Biochemist: What is the starting design, and how does it sit on the target?

Structural biologist: It is a 71-residue minibinder against an MPN domain-containing protein from Bacillales. Every structure and binding outcome here is computed, with nothing measured.

Biochemist: The target sequence is: MIELPKDMIQLKGLTRATTVELLACLVRSGTRNQSPLEIAEELLDRHPSLIELEAAGVGGLEKSPGVGKAKALQIMAGLELGRRLVTEPKWVRPVVRSPEDAAELLLEEMRLYQQEHFICLYLNTKNEVISKKTLFIGGLNTSIVHPRDIFREAIRCSAASFIAVHNHPSGDPTPSREDIEVSERMVEAGRLIGISCIDHLVIGHGQFISMKQRGFM

The starting binder is: MSERRRLADENRSWLRLSREERRELLRFLLESDSPRARELIRRFFDSSGTMSGDEFFDQYFEDLMELYREQ

Structure prediction before any mutation:
């Protein structure tokens, strides 16, 4: 007796399954006269490729014995999901070459936070963002922001550099004395460790201040 | 010969270390889960504004090397 298609796929895995086995899974059940595998084999006899199956459409698939509207829709839905998997945009690493680039990534998210968030964007040598990490939520002062955690993440993700970003819930992006002191500490530690802190941004309501542009760094 | 043993045996001060050797010690300190290592790195970051990083690690070099040798 031929095993059910789901049992064959469980035994060998989806990546080793043949096209006919995958089609039989989408068909799910046979008829009185045909197994799911036999229905799938007939479909591939009539439409020898996935392109031809898709081109046949619901109506064309219904002409195959054992395939009604429900089974045809199941097959077509599977093909459409596969098409979308291939054609959906892949996540592309953002490139940050200016304070404005970093702000574009974070401003909309951060301007609405009701607590201060401290986020680092970690960059490779091409200035692509390879990691984004929230390191602290709450008030900022030197005893709350833990620069060790900033640099541990930089080492973990093999960053060449990073940009620190935090918001002021008040909407006023003017840096405090503590913000400037944290920036100075990160720059010095970065130089010693070999992972540069290249800027520190303060996000307000729809605007930001770059520490580097203002000469605080 | 291992970099760890060479560092322990030959260099008696932070300022005599190469840049690469300083980076090795700092990366060790950052990656260590030892409470003593975490406290030392915390003190380093808290010393900003009172002393430079090189001054700090020169002053605490023996503590750093004790931690490094223990691993």

Structural biologist: Any residue numbered above 71 is therefore the target's. Binder helices 2 and 3 cover a hydrophobic patch formed by target F151, I155, A189, L192 and I193. Beside it, binder D33 forms salt bridges with target R148 and R152, while binder G53, in helix 4, hydrogen-bonds through its backbone to target E188.

Biochemist: What happens in the first trial, with L26->I and F45->I?

Structural biologist: It comes out far behind the start in the prediction, with no reliable pose. In helix 2, L26 lay against L192 and I193; in helix 3, F45 covered P147, R148, F151 and A189. Isoleucine branches near the backbone and may fit either spot poorly.

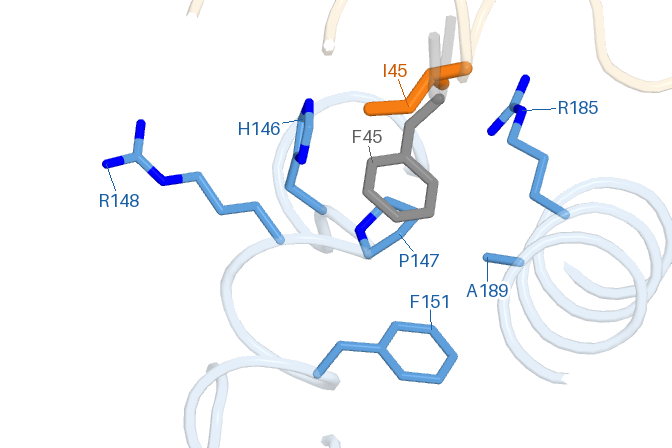
F45->I near target P147, R148, F151 and A189, with the old side chain gray, the new one orange and target residues blue. In every panel, a dashed line is a polar contact in that particular model; the text counts only contacts that most of the models share.

Biochemist: And L30->V with R38->M?

Structural biologist: The pair is predicted to improve binding and becomes the current lead. V30 keeps F151 and I155, trades I193 for R152, and hydrogen-bonds to R148 through its backbone. In helix 3, M38 still rests on R148 but lacks arginine's like charge. Snugger packing or reduced repulsion could be responsible.

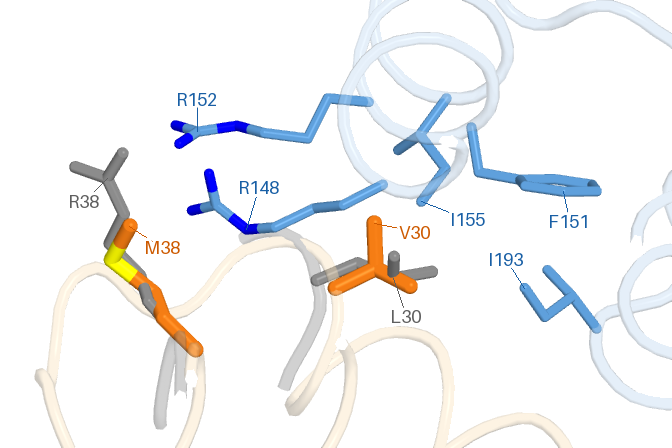
L30->V and R38->M beside target R148, F151, R152 and I155.

Biochemist: What about V30->A plus F57->L?

Structural biologist: These swaps are predicted to impair binding severely, and no dependable pose emerges. Both shrink hydrophobic side chains, perhaps leaving gaps where V30 met F151 and I155, or where F57, in helix 4, met L192.

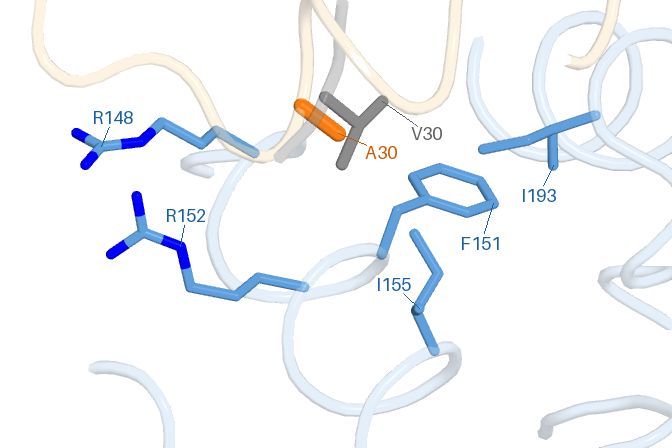
V30->A facing target F151, R152 and I155.

Biochemist: How do L26->Y, F44->K and S48->R fare?

Structural biologist: They land far behind in the prediction, without a convincing placement. Tyrosine may crowd L192 and I193, lysine puts charge where F44 touched A189, and arginine replaces a loop serine beside the positive R185. Any of these could be costly.

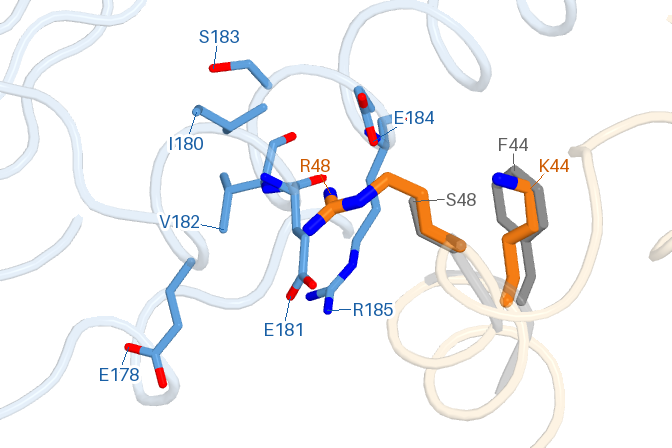
S48->R and F44->K near target E181, E184 and R185, with the variant superimposed on the earlier pose.

Biochemist: Suppose we take V30->L with S48->D.

Structural biologist: That comes out behind in the prediction. Leucine regains I193 but gives up R152 and the backbone hydrogen bond to R148. D48 loses serine's contact with R185, despite offering the opposite charge. We keep V30 and S48.

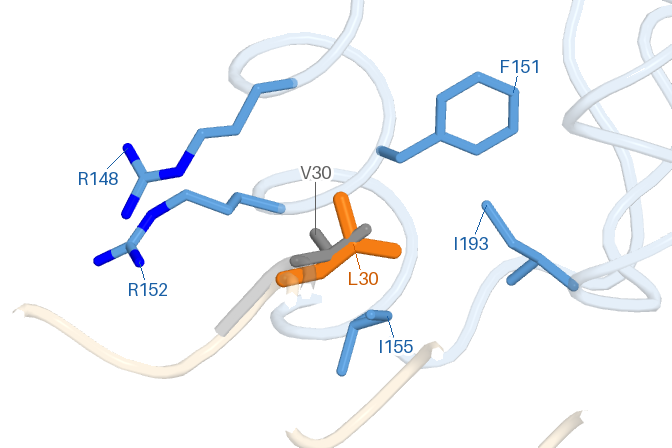
V30->L among target R148, F151, I155 and I193.

Biochemist: Next, S32->D and D54->A?

Structural biologist: Predicted binding suffers greatly. In the loop, D32 retains serine's backbone hydrogen bond to R148. In helix 4, D54 only grazed E188, R191 and L192, and alanine makes no lasting contact. Such small changes don't explain so large a drop.

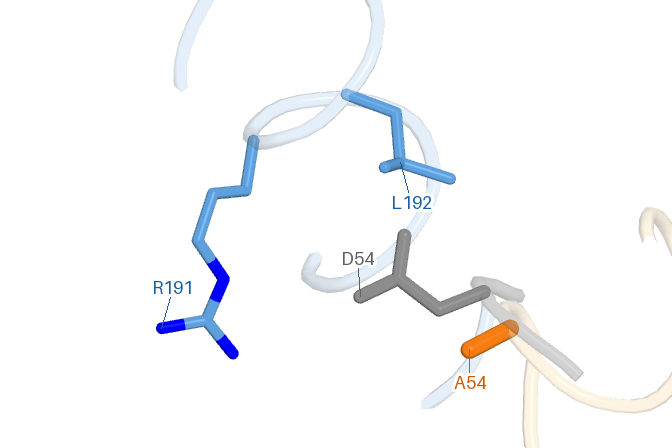
D54->A near target R191 and L192.

Biochemist: What does E31->M do alone?

Structural biologist: It comes out ahead in the prediction, so the current lead now includes M31. Glutamate, at the end of helix 2, touched I155; methionine also lies along R152. Its nonpolar chain probably suits both isoleucine and arginine's hydrocarbon stem.

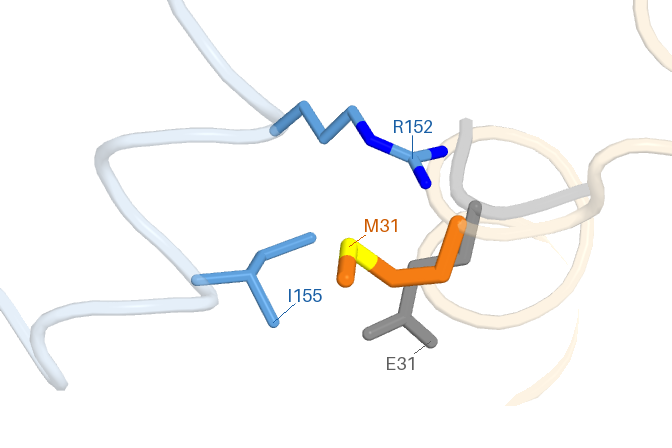
E31->M beside target R152 and I155.

Biochemist: And M38->E together with D54->W?

Structural biologist: This trial is predicted to impair binding. E38 scarcely reaches R148, where methionine packed. In the current lead, D54 forms a salt bridge with R191, which tryptophan exchanges for contact with L192. G53 also loses its hydrogen bond to E188. New contacts around I193 and G194 apparently don't compensate.

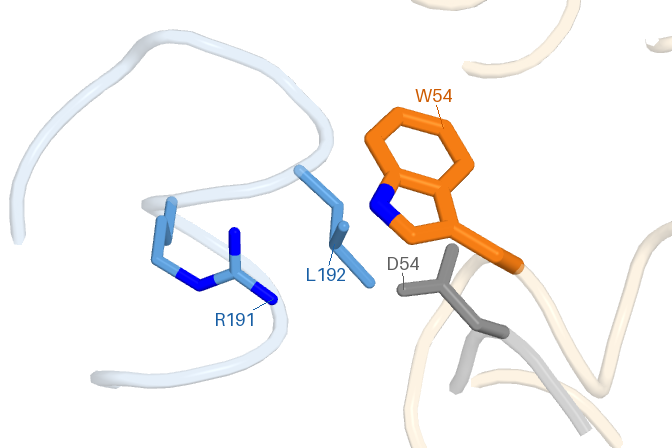
D54->W next to target R191 and L192.

Biochemist: How about R23->Y, R27->K and S52->G?

Structural biologist: The prediction puts them far behind. In helix 2, Y23 keeps I193 but loses G194. R27 touched I155, I193 and I195 and hydrogen-bonded to the I193 backbone, whereas lysine retains only I155, suggesting that charge alone cannot replace arginine's reach and shape. Loop position 52 brushes E188 either way.

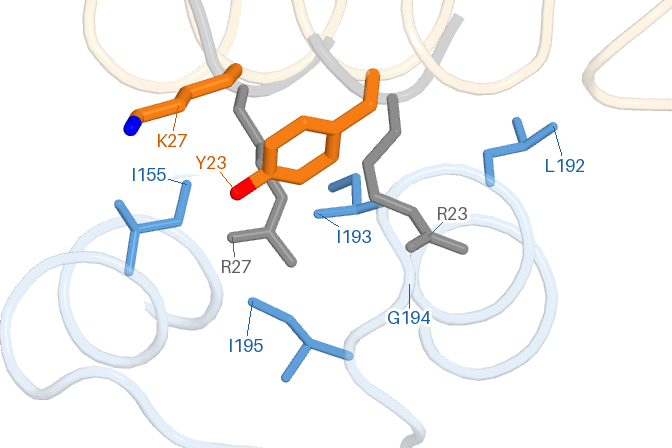
R27->K and R23->Y near target I155, I193, G194 and I195.

Biochemist: What follows from V30->D, D33->S and I41->E?

Structural biologist: A steep fall in predicted binding, with no trustworthy pose. Aspartate brings charge against F151 and I155, serine cannot make D33's salt bridges, and glutamate replaces the helix 3 isoleucine lying against R148. Their separate costs are unknown.

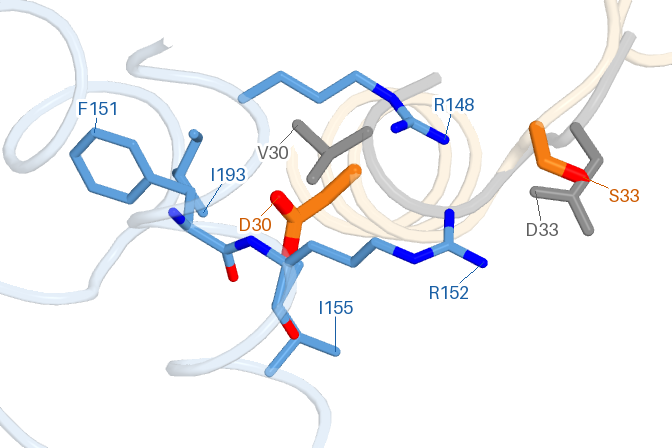
V30->D and D33->S near target R148, F151 and R152, with the variant overlaid on the earlier pose.

Biochemist: And M38->F by itself?

Structural biologist: It comes out behind in the prediction. Both side chains rest on R148, and V30 even gains a backbone hydrogen bond to R152, so the contacts don't account for it. Flexible methionine may simply fit better than a rigid ring.

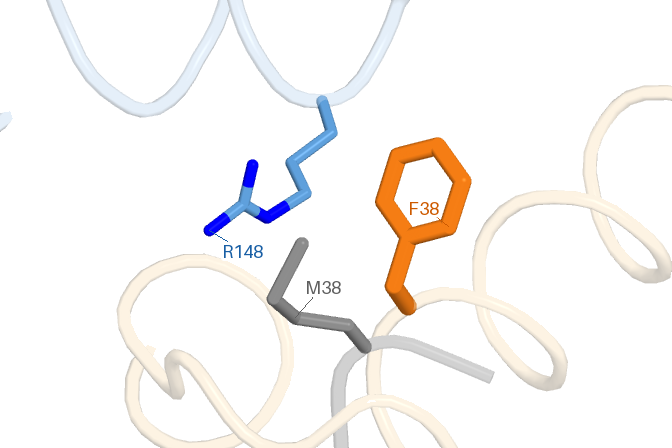
M38->F against target R148.

Biochemist: Where do R27->Y and F45->M leave us?

Structural biologist: Far behind the current lead in the prediction. Y27 keeps I155 and I193 but loses I195 and the hydrogen bond. M45 holds P147 and touches R185, but leaves R148, F151 and A189. Neighboring contacts rearrange, seemingly without making up for these losses.

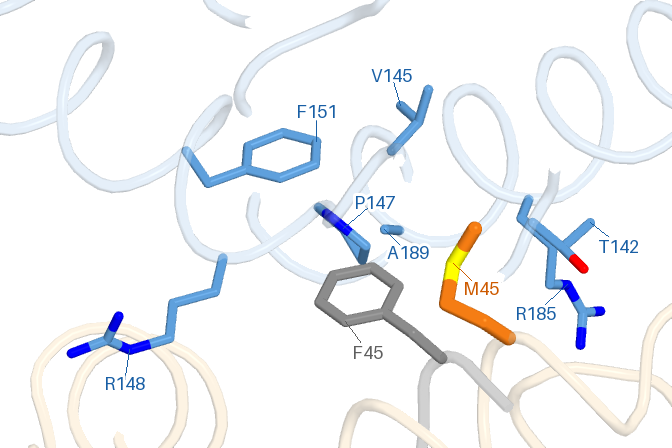
F45->M near target P147, R148, F151, R185 and A189.

Biochemist: What of R27->H, V30->K and G53->A?

Structural biologist: Together they are predicted to impair binding greatly, leaving the pose uncertain. Histidine may be too short to reach the I193 backbone, lysine brings positive charge near R148 and R152, and alanine's methyl could hinder the backbone's approach to E188.

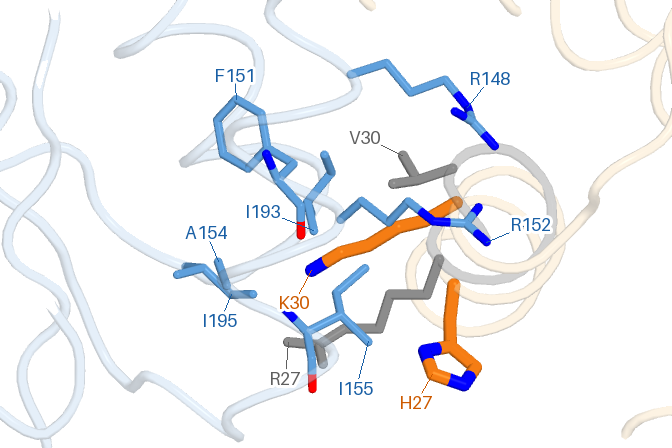
V30->K and R27->H near target R148, R152, I155 and I193, with the variant placed on the earlier pose.

Biochemist: And R23->E, L26->M and S52->T?

Structural biologist: They come out ahead in the prediction, and all join the current lead. Each keeps its partners: E23 has I193 and G194, M26 has L192 and I193, and T52 still just brushes E188. Meanwhile, R27 gains a hydrogen bond to the G194 backbone, and V30 adds I193 and a backbone hydrogen bond to R152. Helix 2 may seat more closely, though no single swap can be credited.

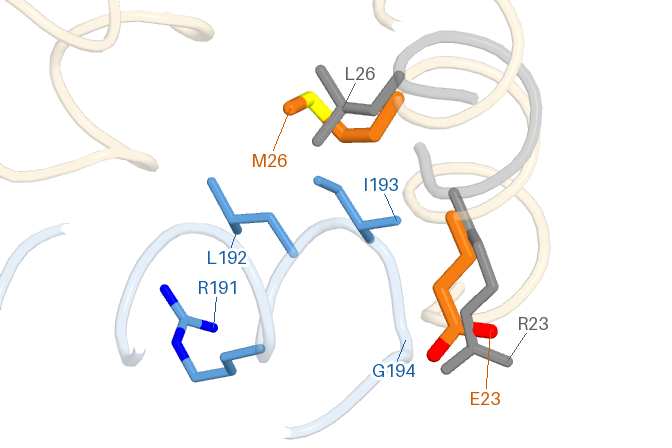
R23->E and L26->M beside target L192, I193 and G194.

Biochemist: What does F57->M give?

Structural biologist: It is predicted to impair binding. Phenylalanine leaned on L192, while methionine makes no consistent target contact, so the broad ring probably helps cover that leucine.

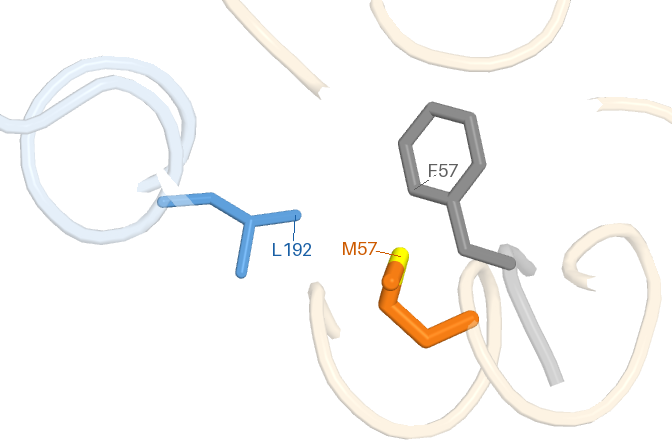
F57->M near target L192.

Biochemist: Which design is best overall?

Structural biologist: The one carrying R23->E, L26->M, L30->V, E31->M, R38->M and S52->T. It comes out far ahead of the start in the prediction, with a confidently modelled interface.

Its sequence is: MSERRRLADENRSWLRLSREEREELMRFLVMSDSPRAMELIRRFFDSSGTMTGDEFFDQYFEDLMELYREQ

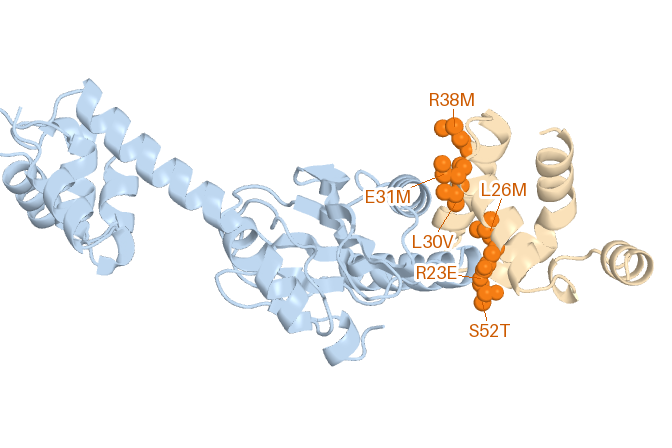
The final complex, with the target pale blue, the binder pale orange and side chains that differ from the start as orange spheres.

Biochemist: So what does this target want from a binder?

Structural biologist: The predictions favor nonpolar cover for its hydrophobic patch: M26 on L192 and I193, compact V30 on F151 and I155, and aromatic F44, F45 and F57 across P147, A189 and L192. The target's arginines suit both packing, from M31, M38 and I41, and salt bridges, from D33 and D54. R27 reaches the backbone of I193 and G194, while G53's backbone meets E188.

Single swaps support methionine at binder positions 31 and 38 and phenylalanine at 57; the rest is inferred from contacts and combined swaps. With that caution, the predictions argue against charge at 30 or 44, shrinking the hydrophobic side chains at 30 or 57, replacing R27 or F45, and giving up the aspartates that pair with the target's arginines.